How does a protein grip a surface made largely of loops? This site on acetaldehyde dehydrogenase from Pseudomonadota mixes hydrophobic side chains with charges and exposed backbone, so a binder must cover the greasy parts while leaving the polar groups with partners.

Target sequence: MIERVIATEAACALIERLRQQHGKIFFYQSHGCCEGSVPMCFAEGEMGLNSEDVQLGAIGGVPFYASRGQSDYLQGLQLTIDVVPGDGGTFSLEEGSGQHFVARLRLWTDDEARALQAQQAG

Starting design, a helical minibinder of 82 residues: GFSRGERRIIMGMFETVYAMMREKDKEEFARRFAEIYEKNRGNMDGFLRDLRRIAEEKFDERKMRSFDKLERKFREKAAALN

Predicted starting complex, target first:
Amino acid sequence: MIERVIATEAACALIERLRQQHGKIFFYQSHGCCEGSVPMCFAEGEMGLNSEDVQLGAIGGVPFYASRGQSDYLQGLQLTIDVVPGDGGTFSLEEGSGQHFVARLRLWTDDEARALQAQQAG
Amino acid sequence: GFSRGERRIIMGMFETVYAMMREKDKEEFARRFAEIYEKNRGNMDGFLRDLRRIAEEKFDERKMRSFDKLERKFREKAAALN
Repeated sequence: MIERVIATEAACALIERLRQQHGKIFFYQSHGCCEGSVPMCFAEGEMGLNSEDVQLGAIGGVPFYASRGQSDYLQGLQLTIDVVPGDGGTFSLEEGSGQHFVARLRLWTDDEARALQAQQAG
Repeated sequence: GFSRGERRIIMGMFETVYAMMREKDKEEFARRFAEIYEKNRGNMDGFLRDLRRIAEEKFDERKMRSFDKLERKFREKAAALN
């Protein structure tokens, strides 16, 4: 099974802490107007999705969304959600924790692209 | 003008509100955001009032409920700068 978005062990650990602190949470991948696209984490109701936004998948059991346009842009890529030291400068729930979520992008390998094609055809 | 800390809070707010705008409204919102930023130099309350007016024009009731929560978080972050 090919997943469009996955998370490192470090990201999953931070996700679990945020779930314990905030209850139901979700992710949204920003458009990245100035500093590049970043993942943001919100408690239920803190950010309002558009009807055309799509779910790319789930990480650590938490749904991960993006705009339709961002989803289309990312269709050739896998996102790996990681954490790095420092402030992200967003309203994401981990702000102030000393770490923030980042997305690392990579192109599918030929094998992965074939597997994804077969997965969507089946 | 706005302090470095205030600018960071303002830009963090931008990322989320921009994401909530319908695609057709994003370019207009970015332009108006820059205008209210310059209009309200150093005045966080004025900036937030003008931002709320834009949100009220563009967001439905559900998104305005989300905006209310973001506004509270904005005010909390601004207060923590002191």

All structures here are computed predictions, and all outcomes are calculated from their interfaces rather than measured. Each mutant is made from the reference, the best design so far. Residues belong to the binder unless marked as the target's.

## Mutant 1

Problem: What happens on changing Met20 to Ser in helix 1 and Lys26 to Asn in helix 2?

Solution: The pair is predicted to be severely damaging. In the reference, Met20 lies against target Met47 and Gly48, and Lys26 against target His31. Shorter polar side chains may fail to reach these partners, but the mutant cannot be placed reliably on the target.

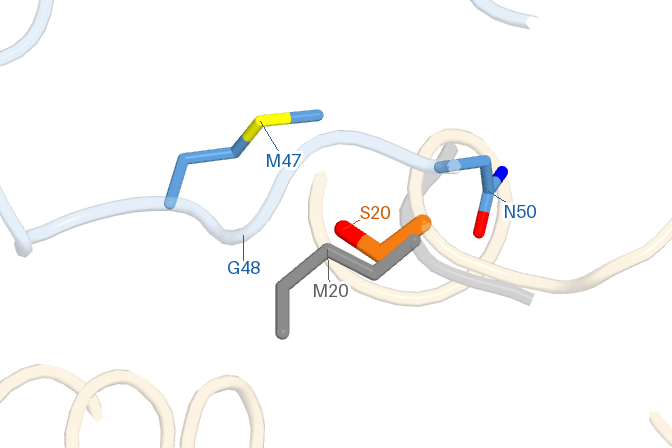
Met20 to Ser, overlaid on the reference pose near target Met47, Gly48 and Asn50, with the old side chain gray, the new orange and the target's residues blue. These views use one predicted model apiece and draw its polar contacts as dashes; the description keeps to bonds found in a majority of the models.

## Mutant 2

Problem: How do two hydrophobic replacements fare, Lys26 to Leu and, in helix 4, Lys73 to Ile?

Solution: The calculation strongly disfavors them. Leu26 still meets target His31 and Ile73 target Phe91, but Lys73's salt bridge to target Glu46 and hydrogen bond to the target's Phe91 backbone disappear. Packing alone seems a poor substitute.

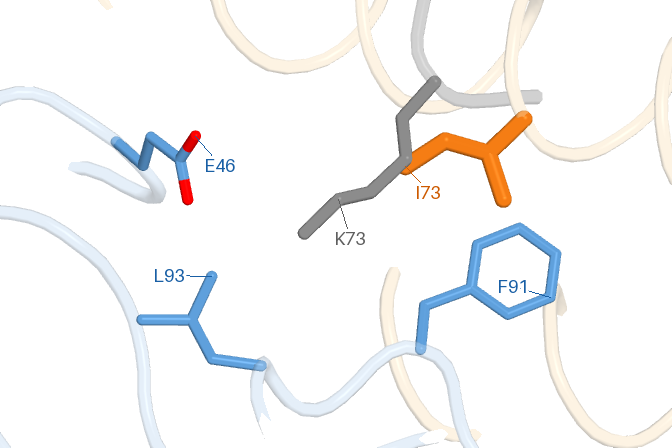
Lys73 to Ile, with target Glu46, Phe91 and Leu93.

## Mutant 3

Problem: What follows from Gly12 to Ser in helix 1, together with Lys26 to Ser?

Solution: Severe damage is predicted, and no dependable pose emerges. Gly12 grazes the target's Gly89, Thr90 and Phe91, so a side chain might crowd that loop. Equally, Ser26 may be too short to reach target His31.

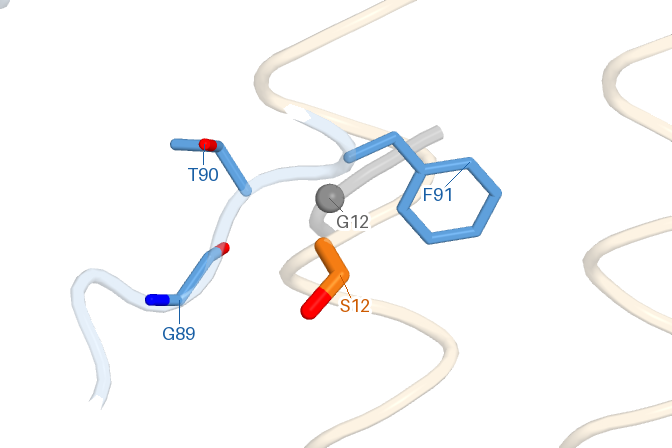
Gly12 to Ser, with target Gly89, Thr90 and Phe91.

## Mutant 4

Problem: In helix 4, what do Lys63 to Glu and Leu70 to Phe do?

Solution: They are disfavored by the calculation. Phe70 reaches target Phe42, Glu46, Met47 and Phe91, where leucine makes little contact. However, Glu63 lacks lysine's hydrogen bond to target Asn50, and Ala19, Arg62 and Ser66 lose theirs to the same loop, which probably outweighs the added packing.

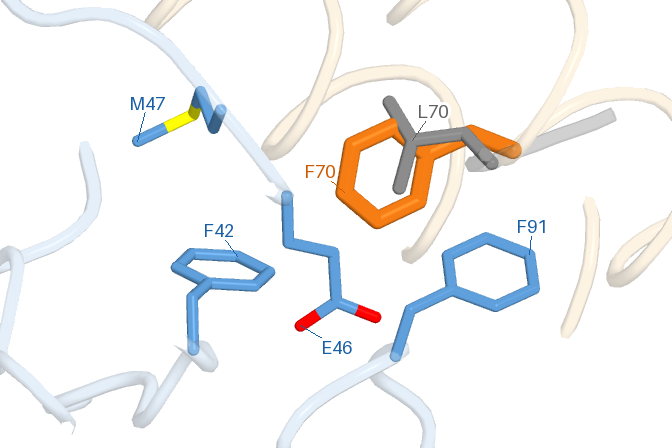
Leu70 to Phe, with target Phe42, Glu46, Met47 and Phe91.

## Mutant 5

Problem: What if Leu70 to Phe comes instead with Phe74 to Ala, one turn along?

Solution: This is predicted to be tolerated, with no real change, so the reference stays. Phe70 packs as in the previous mutant, while Ala74 hardly reaches target Phe91 and Ser66 loses its contacts. One ring may compensate for the other.

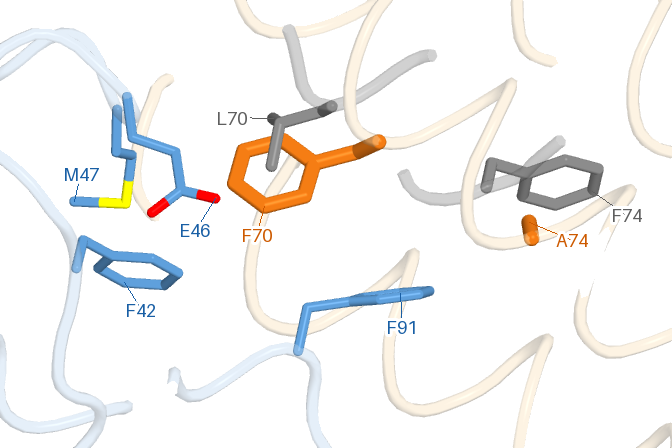
Leu70 to Phe and Phe74 to Ala, with target Phe42, Glu46, Met47 and Phe91.

## Mutant 6

Problem: How does the design respond to Thr16 to Val in helix 1 and Lys26 to Arg?

Solution: The pair is predicted to be advantageous, and both replacements enter the reference. Valine swaps a hydroxyl for a methyl, keeping target Phe42 and Met47 and adding target Phe91, all hydrophobic partners. Arginine retains lysine's charge and packing against target His31 while adding a hydrogen bond to it. Either could explain the gain, as could new bonds from Arg8 and Lys77 to the target backbone at Gly88 and Thr90.

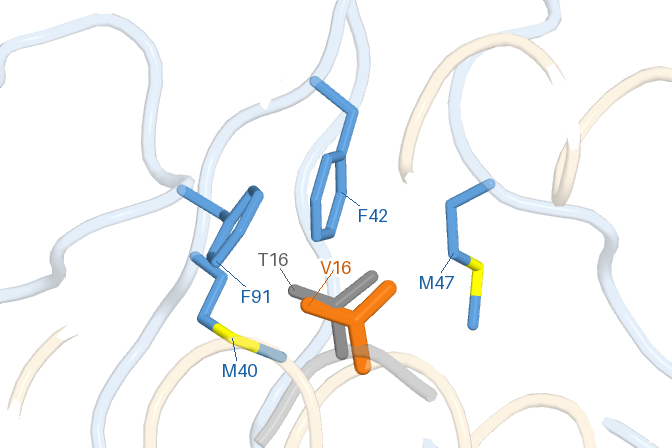
Thr16 to Val, with target Met40, Phe42, Met47 and Phe91.

## Mutant 7

Problem: What is the effect of Glu23 to Lys in helix 2 and Phe74 to His?

Solution: The calculation disfavors this heavily. Position 23 gives up a marginal contact with target Glu52. His74 still touches target Phe91, but Val16 no longer does. A polar ring may suit this patch poorly, though the contacts hardly explain so large a drop.

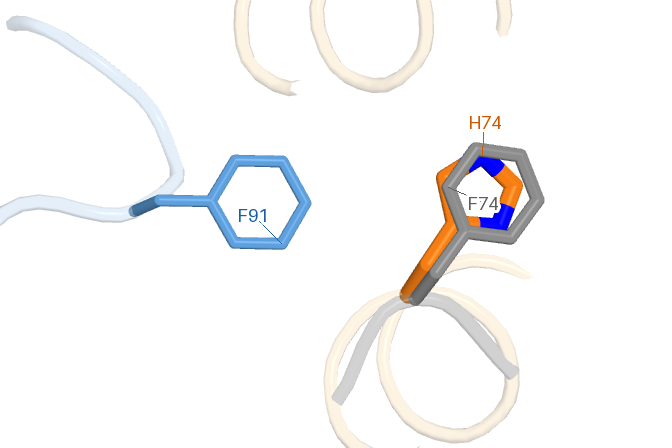
Phe74 to His, with target Phe91.

## Mutant 8

Problem: What about Glu15 to Tyr in helix 1 and Lys77 to Asn in helix 4?

Solution: Together they are predicted to be damaging. Tyr15 loses glutamate's hydrogen bond to the target's Cys33 backbone. The short, neutral Asn77 loses lysine's bond to the target's Thr90 backbone and its salt bridge to target Glu95. Both losses plausibly contribute.

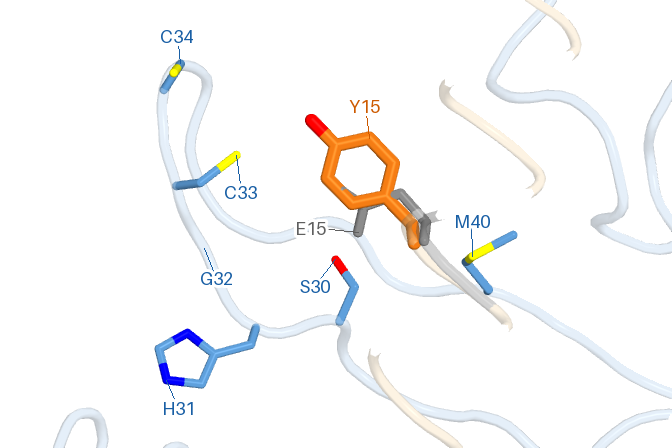
Glu15 to Tyr, with target Ser30 through Cys34 and Met40.

## Mutant 9

Problem: Where do Tyr18 to His in helix 1 and Glu23 to Met leave the design?

Solution: It is disfavored by the calculation. Tyr18 rests against target His31, whereas the smaller His18 finds no lasting partner here. Position 23 only brushes target Glu52 either way, making the lost ring contact the likelier cause.

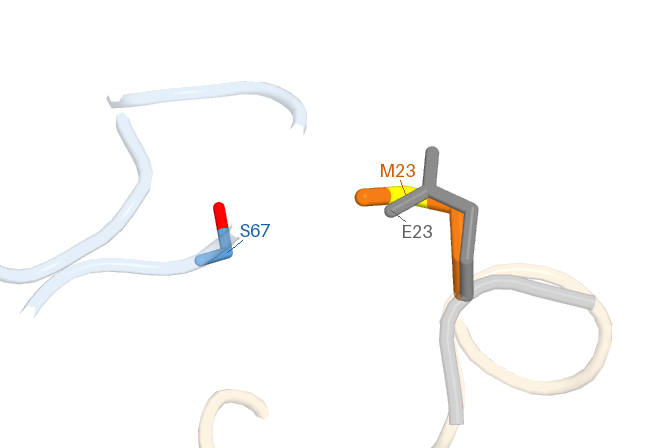
Glu23 to Met, with target Ser67.

## Mutant 10

Problem: How do Met11 to Tyr in helix 1 and Ser66 to Gln in helix 4 fare?

Solution: They are predicted to be damaging, although Tyr11 makes firmer contact with target Cys34. Ser66 bonds to the target's Gly45 backbone and touches target Met47; the longer glutamine bonds to the target's Gly48 backbone instead. Arg26 also shifts its hydrogen bond from target His31 to target Tyr28. These rearranged bonds may fit less well.

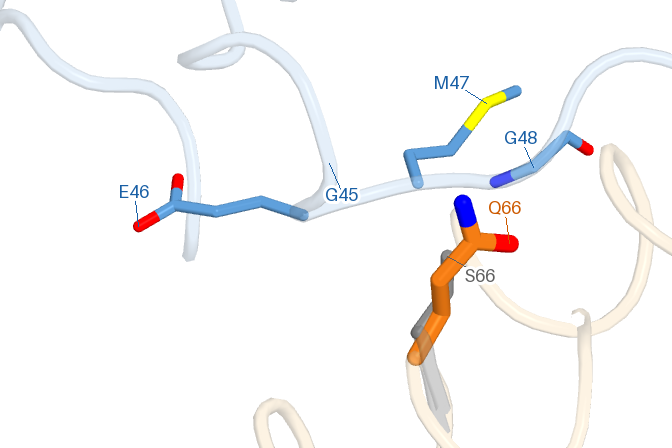
Ser66 to Gln, with target Gly45 through Gly48.

## Mutant 11

Problem: What results from Arg22 to Gly, in a loop, and Ser66 to Val?

Solution: The calculation disfavors the pair. Valine lies against target Gly45, Glu46 and Met47 but has no hydroxyl to keep serine's hydrogen bond. Position 22 remains peripheral, though glycine might loosen the binder's loop.

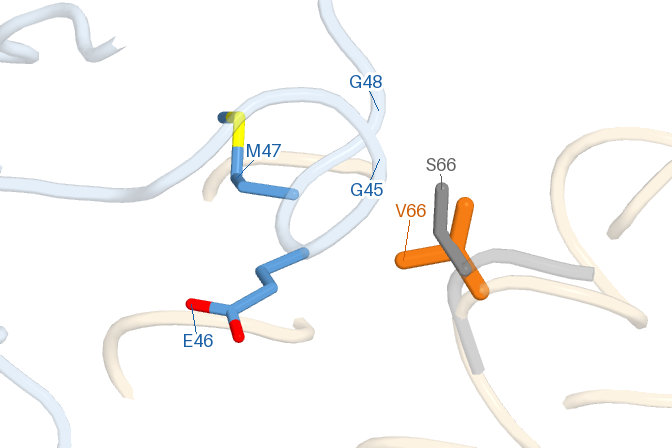
Ser66 to Val, with target Gly45 through Gly48.

## Mutant 12

Problem: What happens with Arg62 to Ala and Phe74 to Trp, both in helix 4?

Solution: Heavy damage is predicted. Alanine cannot supply arginine's hydrogen bond to the target's Leu49 backbone. Trp74 keeps contact with target Phe91 while Met13 loses it, suggesting that the larger ring also disturbs its neighbors.

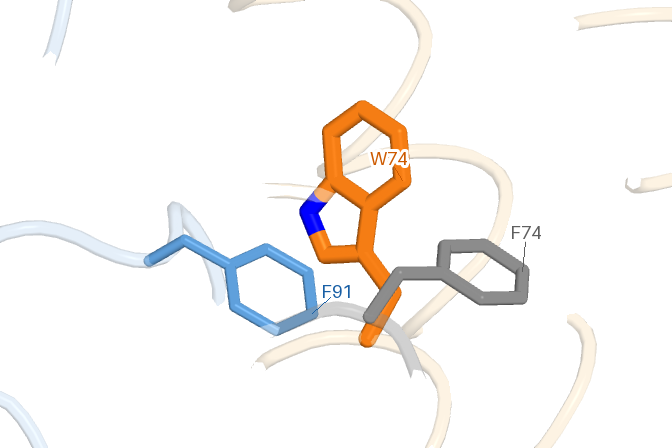
Phe74 to Trp, with target Phe91.

## Mutant 13

Problem: What do Lys69 to Ile and Phe74 to Ala do in that same helix?

Solution: They are favored by the calculation, and both are carried into the reference. Ile69 settles against target Glu46, which Lys69 only skims. Ala74 still contacts target Phe91 and Leu70 joins it, although Ile9 draws away. A smaller residue at 74 may let the helix sit closer, but neither replacement is tested alone.

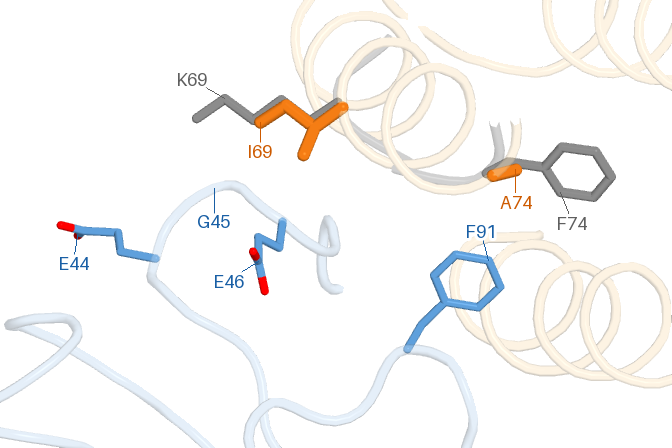
Lys69 to Ile and Phe74 to Ala, with target Glu44, Gly45, Glu46 and Phe91.

## Mutant 14

Problem: How does the interface take Met20 to Arg and Ser66 to Phe?

Solution: The combination is predicted to be highly damaging. Arg20 keeps methionine's packing, adding a bond to the target's Gly48 backbone and a salt bridge to target Asp53. Yet Phe66 loses serine's hydrogen bond, and Arg8 loses contacts with target Thr90 and Glu95. Bulk at one loop may unsettle the hold on another.

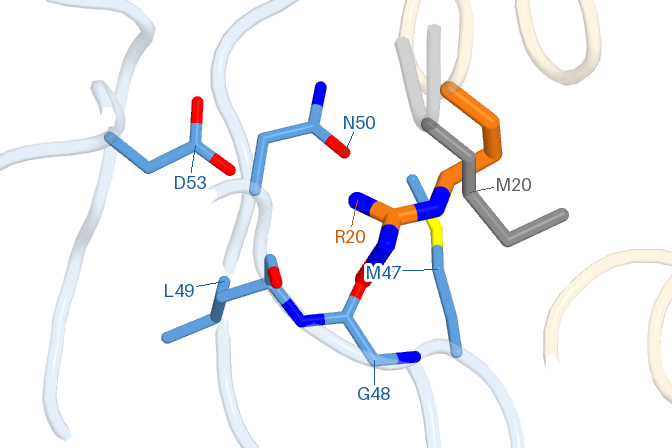
Met20 to Arg, with target Met47 through Asn50 and Asp53.

## Mutant 15

Problem: In helix 1, what follows from Ile9 to Tyr and Met20 to Tyr?

Solution: The calculation strongly disfavors them. Tyr9 gains packing against target Thr90, but Arg8 and Lys77 lose hydrogen bonds there, perhaps displaced by the ring. Tyr20 keeps target Met47 and trades contact with target Gly48 for a bond to the target's Glu46 backbone.

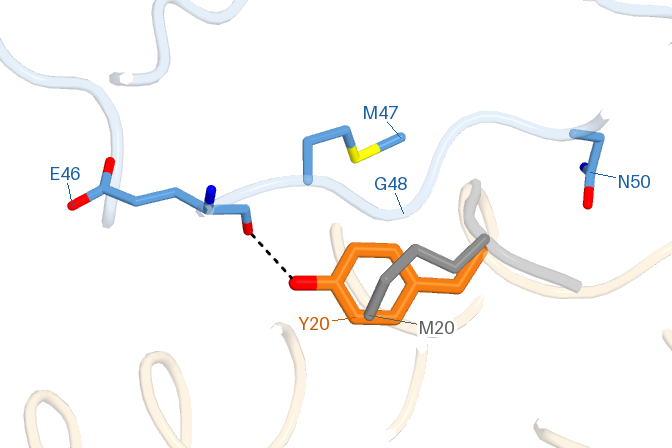
Met20 to Tyr, with target Glu46, Met47, Gly48 and Asn50.

## Mutant 16

Problem: What is the effect of Met21 to Asp, in the loop after helix 1, and Lys73 to Met?

Solution: The predicted damage is large, and the binder adopts a different pose. Position 21 loses its backbone hydrogen bond to target Asn50. Uncharged Met73 cannot keep the salt bridge to target Glu46 and lies against target Asp87, Gly88 and Gly89 instead. The lost polar links may help set the orientation.

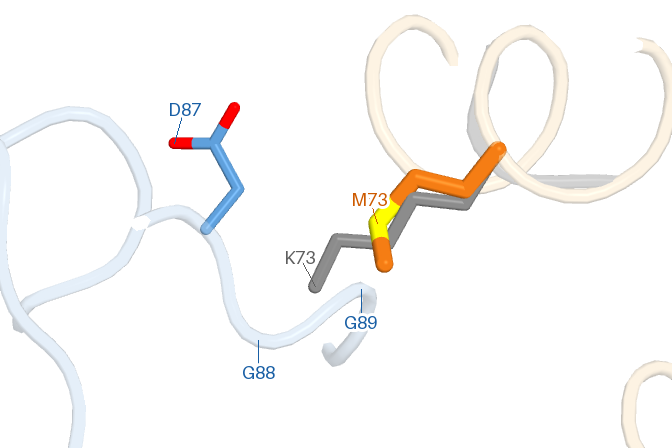
Lys73 to Met, with the reference overlaid on the mutant's pose near target Asp87, Gly88 and Gly89.

## Mutant 17

Problem: What if Tyr18 to His is paired with Ser66 to Phe?

Solution: The pair is sharply disfavored by the calculation. His18 keeps contact with target His31 this time. Phe66 spreads over target Gly45 through Gly48 without serine's hydrogen bond, and Arg8 again loses contacts with target Thr90 and Glu95. That repetition points to Phe66 without isolating it.

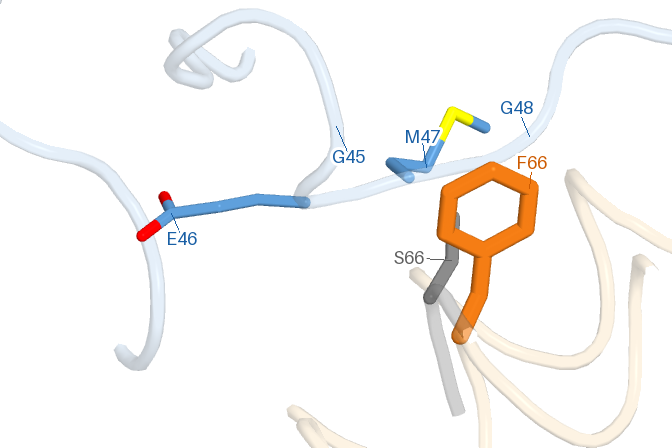
Ser66 to Phe, with target Gly45 through Gly48.

## What the target wants

The best design is mutant 13, which the calculation strongly favors over the start. It carries Thr16 to Val, Lys26 to Arg, Lys69 to Ile and Phe74 to Ala.

Final sequence: GFSRGERRIIMGMFEVVYAMMREKDREEFARRFAEIYEKNRGNMDGFLRDLRRIAEEKFDERKMRSFDILERKAREKAAALN

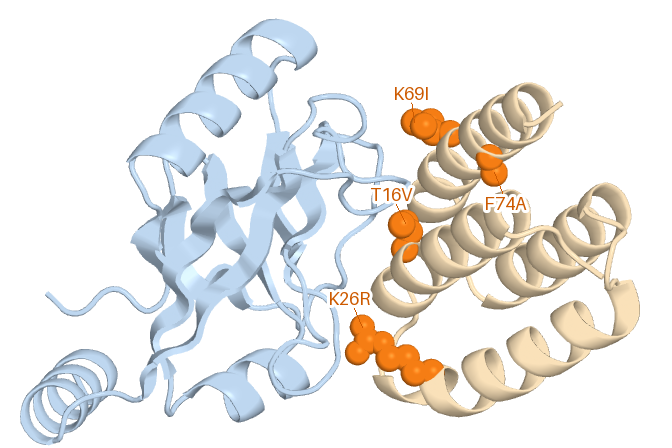
The final complex, with the target pale blue, the binder pale orange and side chains that differ from the start as orange spheres.

The predictions favor a hydrophobic center: Met13, Leu70 and a small Ala74 around target Phe91, Val16 against target Phe42, and Met20 on target Met47. Nearby, Ile69 rests against target Glu46, while aromatic Tyr18 and long, hydrogen-bonding Arg26 meet target His31.

They also favor polar anchors on the loops. Arg62, Lys63, a small Ser66 and the backbone of Ala19 and Met21 bond along the target's Gly45 to Asn50 stretch. Positive side chains meet its acids, with Lys73 at target Glu46 and Arg8 and Lys77 at target Glu95.

Because the replacements come in pairs, individual preferences remain inferences. On that footing, the predictions argue against shortening residue 26, replacing Met20, enlarging Ser66, placing His or Trp at 74, or removing the positive charge at 62, 63, 73 or 77, even when new packing appears in exchange.